A methionine sits amid a largely helical patch of ribonuclease VapC from Halobacteria, with hydrophobic neighbours, a tyrosine and several charged side chains around it. This patch is the target of a 76-residue minibinder. Every structure and binding outcome described here comes from computation, and none has been measured.

Target sequence: MKVFVDTNVFIASITEEPARGEIATELLNENYEFCTSILNLMEIRSVLTKKKRVEQEQVENILTDIYGRVDIYAPEISDQISAYSLQEDTLLYTLDCVLLALAEDVDATMVTFDGELLEHGAIEPAELIE

Starting binder: SEERRRLENMILDIAADLDFDGDEKVILLQAVQENKDVLSEKVLEKIKDAMSKYKKGEISEEELFEEFVKIYEEAQ

A model of the two together, with the target as the first chain:
Amino acid sequence: MKVFVDTNVFIASITEEPARGEIATELLNENYEFCTSILNLMEIRSVLTKKKRVEQEQVENILTDIYGRVDIYAPEISDQISAYSLQEDTLLYTLDCVLLALAEDVDATMVTFDGELLEHGAIEPAELIE
Amino acid sequence: SEERRRLENMILDIAADLDFDGDEKVILLQAVQENKDVLSEKVLEKIKDAMSKYKKGEISEEELFEEFVKIYEEAQ
Repeated sequence: MKVFVDTNVFIASITEEPARGEIATELLNENYEFCTSILNLMEIRSVLTKKKRVEQEQVENILTDIYGRVDIYAPEISDQISAYSLQEDTLLYTLDCVLLALAEDVDATMVTFDGELLEHGAIEPAELIE
Repeated sequence: SEERRRLENMILDIAADLDFDGDEKVILLQAVQENKDVLSEKVLEKIKDAMSKYKKGEISEEELFEEFVKIYEEAQ
């Protein structure tokens, strides 16, 4: 099973968020085929450096660990076009629409904590843990 | 490859350093993909400079797109 990991799942694990952090870490230790996108990596770097104020060297180590463990996809133009159609029918941000289109294109199930994405075919991390 | 990983890290740095929102990250990705045949550190610096001017309101979205075309043409 291929699992597309949303930004907030990575952040919850990395920053050890109360309750969500343990669940996210347990999921990421499961034996799934994990993937994400370069857009998610942009978000991770931005959150860690700007909001969490993690040291640059540690941010680079975290990203290196993700690269070593998770397949990284780049959305194609067709995914971005599909995202515009999805955005017309939803309250999702453009970036989230691009991620949903990409996950579908690569036959992955998106995992997230975001309530809006959960209403659009994504699932919670707890659903993938025994 | 090591070179591709280095260029990807530079892309992540651009988005973080300039504090891009979601729309701006998508525009950056589009610029990278339109230039993938000529992608280099020099091309990414030019993309960064154009995006910075756009974010500051110094150029319009139309002028930004025109700059991406010029960047591609000059890099061939």

That methionine is the target's Met42, and the binder's first two helices lie against it. All substitutions are in the binder, and each mutant is built on the running best, initially the starting design.

## Mutant 1: positions 5 and 29

We put alanine in place of Arg5, which touches target Tyr67 from helix 1, and isoleucine in place of Leu29, which meets target Leu39 and Pro75 from helix 2. With both present, the modelled binder appears to fall far short of the running best. Ile29 adds target Ile38 and Met42, but Ala5 makes no lasting contact, and binder Glu8 loses its hydrogen bond to Tyr67. Releasing that tyrosine may be the cost, though neither substitution is tested alone.

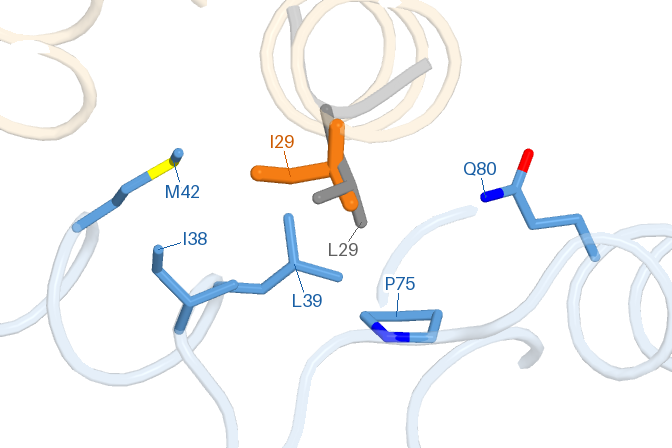
Isoleucine (orange) in place of Leu29 (gray), with target Ile38, Leu39, Met42 and Pro75 in blue. Each close-up shows one of several predicted models, with close polar atoms joined by dashes; the discussion ignores those that don't recur across predictions.

## Mutant 2: positions 9 and 72

Next come phenylalanine in place of Asn9, which grazes target Tyr67 from helix 1, and lysine in place of Tyr72, off the interface in helix 4. For this variant, the interface is predicted to bind better, and it becomes the running best. Phe9 lies against target Leu63 and Tyr67 while Lys72 stays out of contact, so the ring covering hydrophobic surface is the likelier cause.

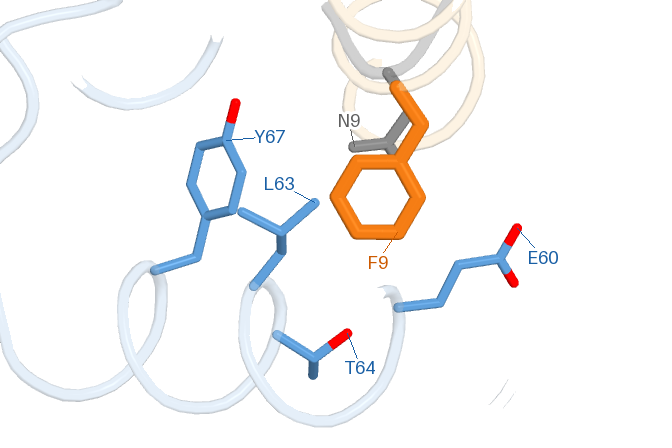
Phenylalanine in place of Asn9, near target Leu63 and Tyr67.

## Mutant 3: positions 19, 22, 25 and 28

Glutamine goes in place of Asp19, a loop residue salt-bridged to target Lys50, and tryptophan in place of Gly22, which skims target Leu95. We also put phenylalanine in place of Lys25 and threonine in place of Leu28, where both originals touch target Met42. If we introduce all four, we expect far looser binding. The binder cannot be placed reliably; crowding by the new rings is one possible cause.

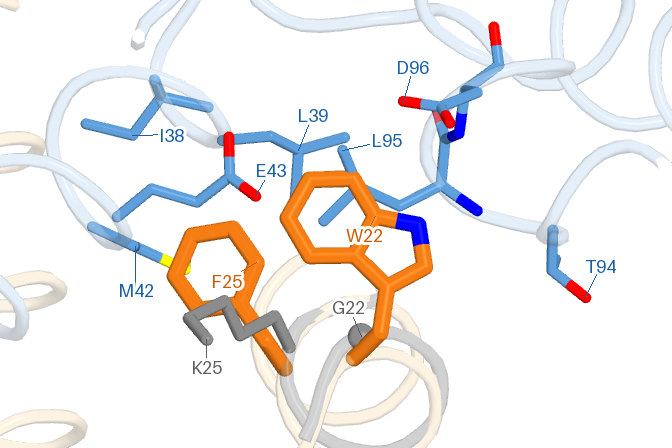
Phenylalanine in place of Lys25 and tryptophan in place of Gly22, overlaid on the earlier pose near target Met42, Glu43 and Leu95.

## Mutant 4: positions 12, 13, 15 and 28

Around target Met42 we put isoleucine in place of Leu12, glutamate in place of Ala15 and serine in place of Leu28. Asparagine goes in place of Asp13, the salt-bridge partner of target Arg45. This set, compared with the running best, is predicted to reduce affinity greatly. No dependable complex emerges, perhaps because polar groups now face the methionine and a charge pair is gone.

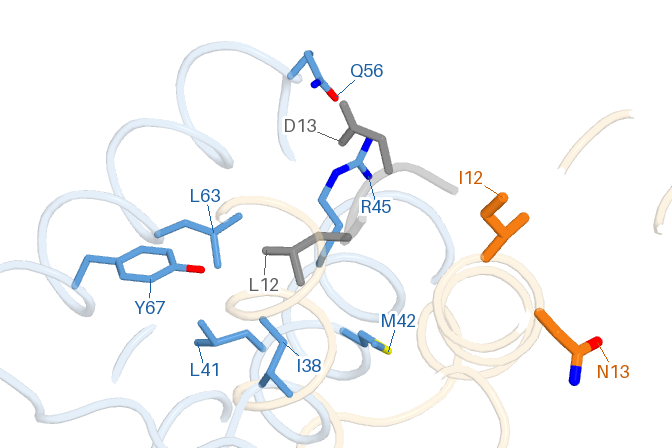
Isoleucine in place of Leu12 and asparagine in place of Asp13, overlaid on the earlier pose near target Met42 and Arg45.

## Mutant 5: position 25

We put methionine in place of Lys25, which contacts target Met42, Glu43 and Leu95 from helix 2. Under this substitution, predicted affinity goes up, and we carry it forward. Met25 touches Met42 and Glu43, gaining no new partner. It probably offers lysine's flexible reach without the cost of partly burying a charge.

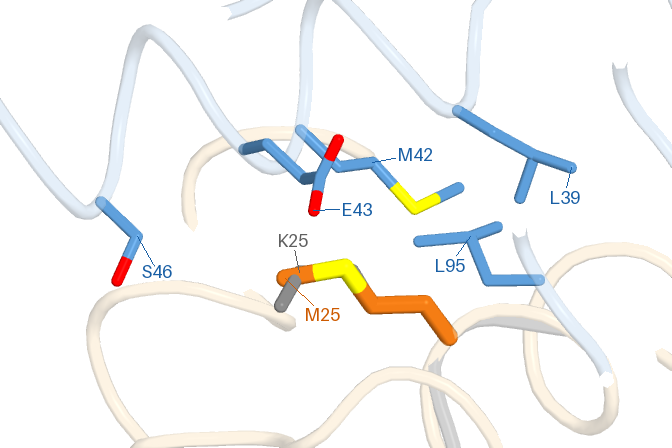
Methionine in place of Lys25, near target Met42, Glu43 and Leu95.

## Mutant 6: positions 9, 12, 25 and 33

Here we have arginine in place of Phe9, beside target Tyr67, with methionine in place of Leu12 and leucine in place of Met25, both beside target Met42. Glutamate goes in place of Gln33, which hydrogen-bonds to the target's Gln80 and Pro75 backbone. With these changes, the modelled binder appears to underperform the running best badly. Its position is uncertain, but charge on the hydrophobic patch under Phe9 may contribute.

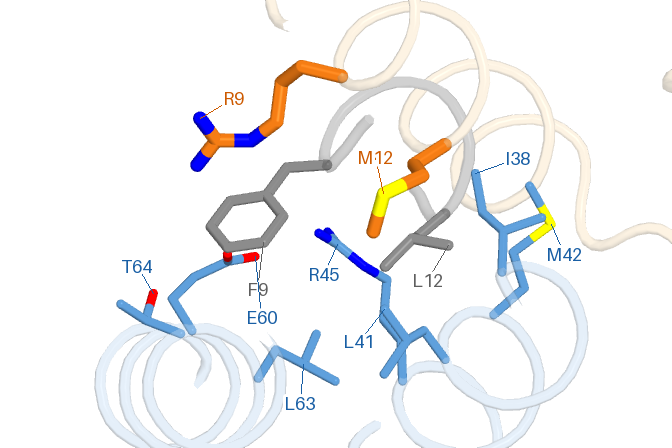
Methionine in place of Leu12 and arginine in place of Phe9, near target Met42, Glu60 and Leu63.

## Mutant 7: positions 8, 9, 17 and 25

At target Tyr67 we try phenylalanine in place of Glu8 and aspartate in place of Phe9. We add glutamate in place of Asp17, which brushes target Arg45, and tyrosine in place of Met25, against target Met42 and Glu43. For this variant, the computed interface binds far worse and has no trustworthy geometry. Asp9 might repel target Glu60, and Tyr25 might be too bulky.

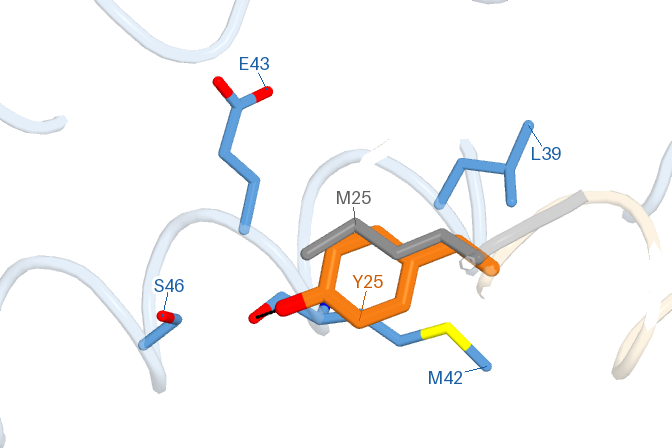
Tyrosine in place of Met25, near target Met42 and Glu43.

## Mutant 8: position 12

Valine goes in place of Leu12, which reaches target Leu41, Met42, Arg45 and Leu63 from helix 1. If we introduce it, the prediction is looser binding. The shorter Val12 keeps all of these but Leu63, and binder Ala16 leaves target Ser46. Thinner packing plausibly outweighs the contacts gained nearby in this background.

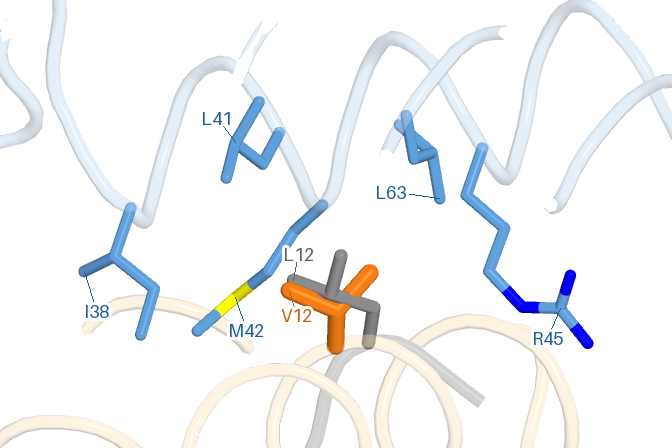
Valine in place of Leu12, near target Leu41, Met42, Arg45 and Leu63.

## Mutant 9: positions 9, 15, 19 and 33

We put tyrosine in place of Phe9, leucine in place of Ala15, valine in place of Asp19 and lysine in place of Gln33. The originals meet target Tyr67, Met42, Lys50 (faintly) and Gln80, respectively. Against the running best, the combination is predicted to reduce affinity sharply. The new contacts cannot be read, although Leu15 may lack room against Met42.

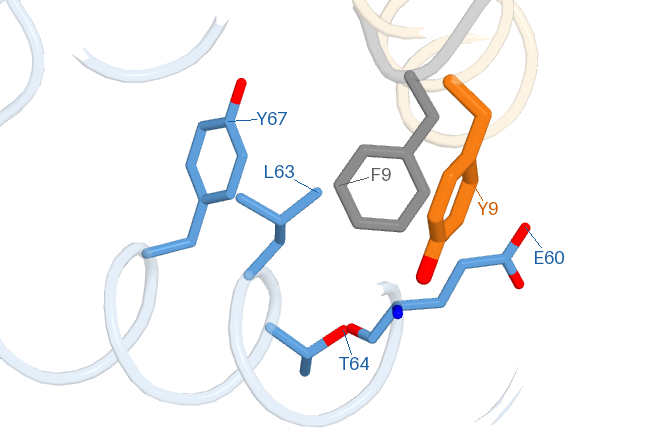
Tyrosine in place of Phe9, overlaid on the earlier pose near target Leu63 and Tyr67.

## Mutant 10: positions 13 and 29

Glutamate goes in place of Asp13, paired with target Arg45, and lysine in place of Leu29, against target Leu39 and Pro75. Under this pair, computed affinity drops steeply, with no settled binding arrangement. Glu13 retains its charge, so suspicion falls more on placing lysine among nonpolar groups.

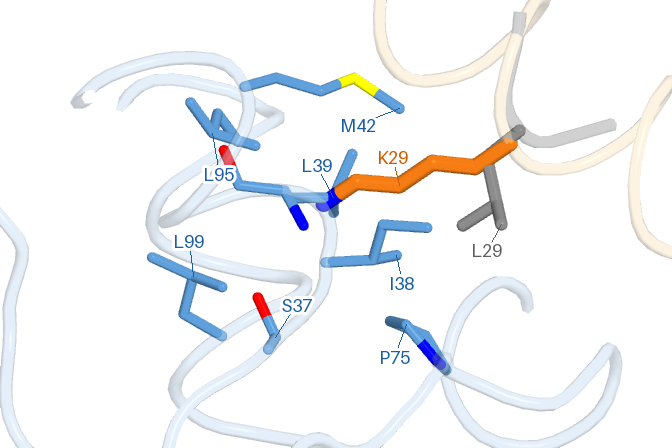
Lysine in place of Leu29, overlaid on the earlier pose near target Leu39 and Pro75.

## Mutant 11: position 29

Now we try only alanine in place of Leu29, at target Leu39 and Pro75. With it, the modelled binder appears to match the running best, which stays unchanged. Ala29 keeps both partners, binder Val26 gains target Leu39 and Val98, and binder Gln33 shifts its hydrogen bonding to target Glu76. Leucine's bulk seems dispensable here.

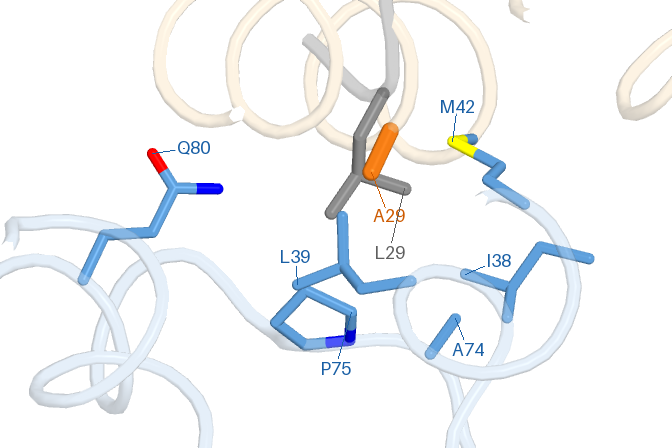
Alanine in place of Leu29, near target Leu39 and Pro75.

## Mutant 12: position 25

Isoleucine goes in place of Met25, which rests against target Met42 and Glu43. For this variant, the interface is expected to bind far worse, and no credible complex forms. Hydrophobicity alone is evidently insufficient: a chain that branches beside the backbone probably cannot follow the path of slender methionine or lysine.

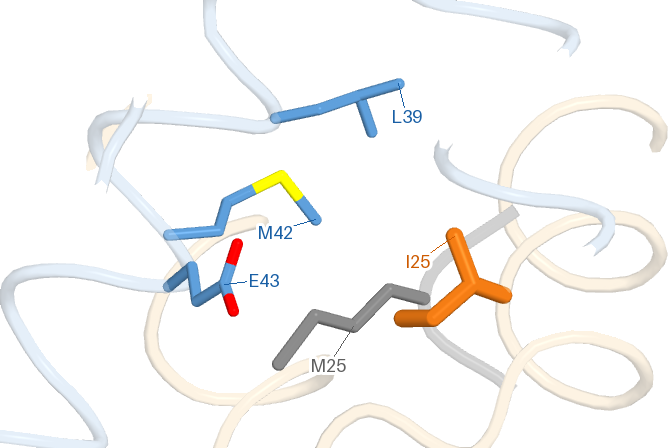
Isoleucine in place of Met25, near target Leu39, Met42 and Glu43.

## Mutant 13: positions 8, 13, 17 and 29

We put valine in place of Glu8, at target Tyr67, and phenylalanine in place of Leu29, at target Leu39 and Pro75. Near target Arg45 go tyrosine in place of Asp13 and tryptophan in place of Asp17. If we introduce these, we expect much looser binding. The structure is too doubtful to interpret, but added bulk and the missing salt bridge are candidates.

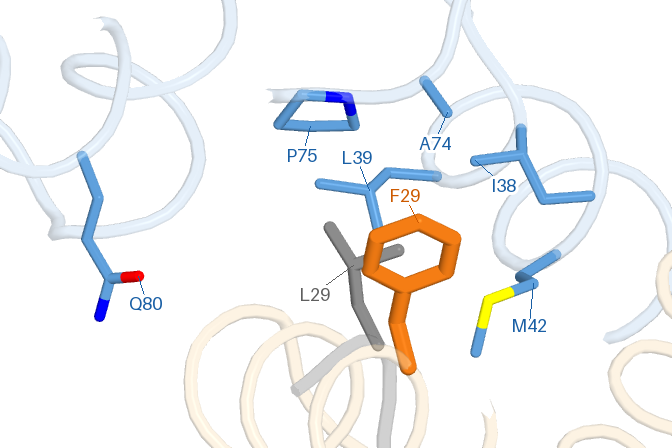
Phenylalanine in place of Leu29, near target Leu39 and Pro75.

## Mutant 14: positions 5 and 15

Phenylalanine goes in place of Arg5, on target Tyr67, and tyrosine in place of Ala15, on target Met42. This pair, compared with the running best, is predicted to reduce affinity severely. The binder finds no convincing seat, possibly because a ring at position 15 props the helices apart.

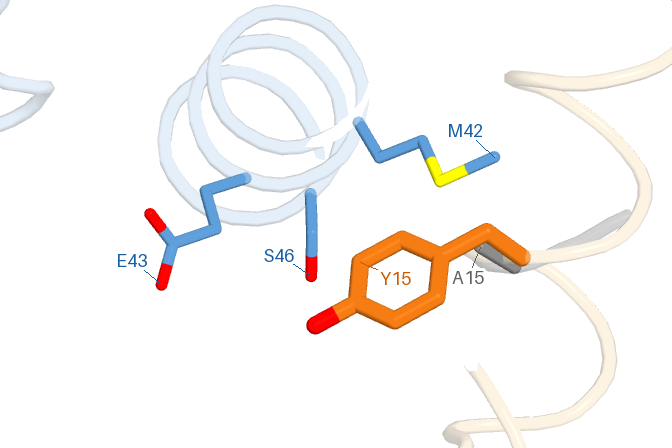
Tyrosine in place of Ala15, near target Met42, Glu43 and Ser46.

## Mutant 15: positions 5, 11, 17 and 25

We put methionine in place of Arg5, leucine in place of Ile11, glutamate in place of Asp17 and alanine in place of Met25. The originals touch target Tyr67, Ile38, Arg45 (lightly) and Met42, respectively. Under these substitutions, modelled affinity goes far down. Met5 keeps Tyr67, Leu11 moves to Met42 and Glu17 has no stable partner. Ala25 hardly reaches the target and binder Leu28 loses Met42, suggesting a gap beneath helix 2.

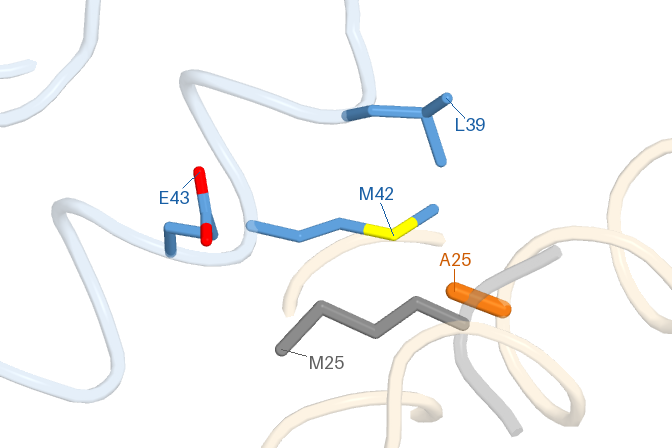
Alanine in place of Met25, near target Leu39, Met42 and Glu43.

## Mutant 16: positions 12 and 19

Valine in place of Leu12, whose partners include target Met42 and Leu63, now joins glutamate in place of Asp19, which grazes target Lys50. With both, the binder is predicted to underperform the running best. Glu19 forms a salt bridge with Lys50, but Val12 again misses Leu63. The peripheral charge pair apparently does not repay the lost packing.

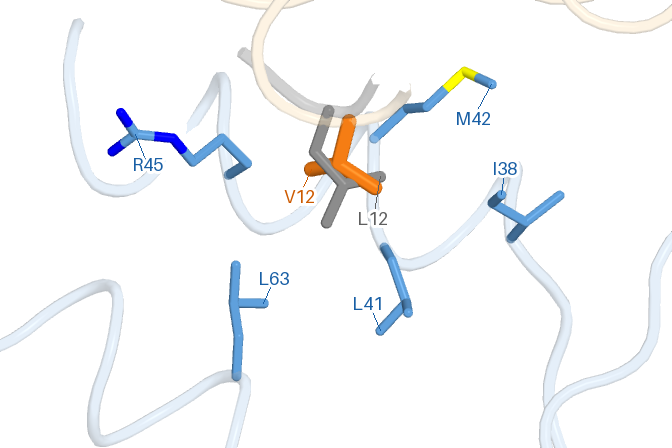
Valine in place of Leu12, beside target Leu41, Met42, Arg45 and Leu63.

## Mutant 17: positions 5, 9, 12 and 19

At target Tyr67 we put valine in place of Arg5 and threonine in place of Phe9. Tryptophan goes in place of both Leu12, on target Met42, and Asp19, near target Lys50. For this variant, the computed interface binds far worse. Its geometry is unresolved; Trp12 may overfill its space while Tyr67 is left uncovered.

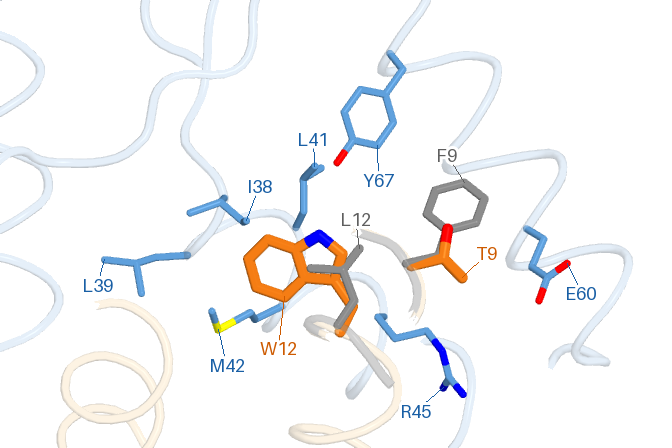
Tryptophan in place of Leu12 and threonine in place of Phe9, overlaid on the earlier pose near target Met42, Arg45 and Tyr67.

## Mutant 18: positions 8, 12, 29 and 33

Isoleucine goes in place of Glu8, hydrogen-bonded to target Tyr67, and alanine in place of Gln33, hydrogen-bonded to target Pro75 and Gln80. They accompany valine in place of Leu12, at target Met42 and Leu63, and alanine in place of Leu29, at target Leu39 and Pro75. If we introduce all four, the prediction is tighter binding, and all are kept.

Ile8 meets target Ile38 and Ile72, and Ala33 meets target Glu76 and Ile77. New hydrogen bonds join the backbone of Ala29 to target Gln80, and binder Arg4 to the backbone of target Ile72. Alone, Val12 is unfavourable and Ala29 neutral, so the gain probably comes from Ile8, Ala33 or the way the four fit together.

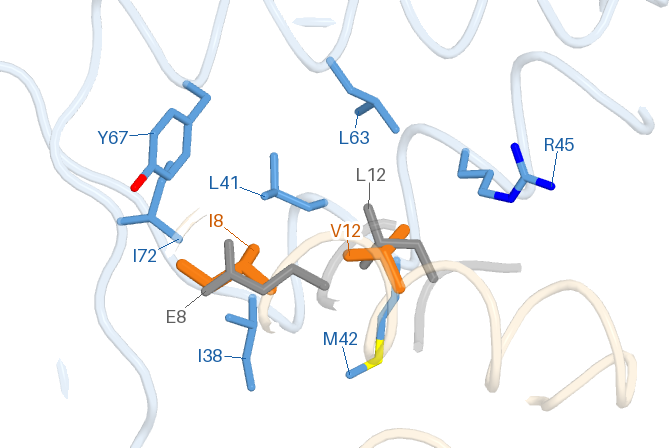
Valine in place of Leu12 and isoleucine in place of Glu8, near target Ile38, Met42, Tyr67 and Ile72.

## The resulting design

Mutant 18 is the best overall and is predicted to bind far better than the start, with a confidently modelled interface. It carries Ile8, Phe9, Val12, Met25, Ala29, Ala33 and Lys72.

Final binder: SEERRRLIFMIVDIAADLDFDGDEMVILAQAVAENKDVLSEKVLEKIKDAMSKYKKGEISEEELFEEFVKIKEEAQ

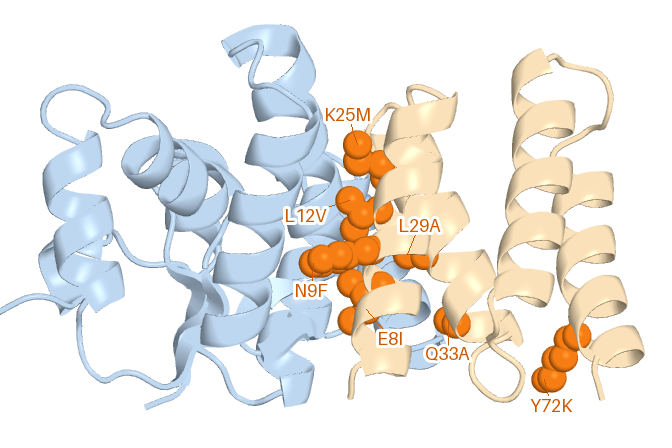
The whole final complex, with the target pale blue, the binder pale orange and side chains that differ from the start as orange spheres.

## What this target wants

The predictions favour a hydrophobic collar around target Met42, built from binder positions 12, 15, 25 and 28. The clearest evidence is at 25, where flexible, uncharged methionine beats both lysine and isoleucine. Ala15 and Leu28 persist, and position 12 suits a mid-sized aliphatic residue: leucine wins the direct comparison, though valine serves in the final combination.

Beyond the collar, they favour phenylalanine at 9 over target Leu63 and Tyr67 and, as a group, isoleucine at 8 with alanines at 29 and 33. Charged binder residues line the rim, with Arg5 at target Thr64 and Tyr67, and Asp13, Asp19 and Lys36 paired with target Arg45, Lys50 and Glu76, respectively.

The predictions argue most directly against isoleucine at 25. They also discourage rings at 12, 15, 25 or 29, charge at 9, 15 or 29, and small polar residues at 28, though these warnings are less certain because each comes from mutants with several substitutions.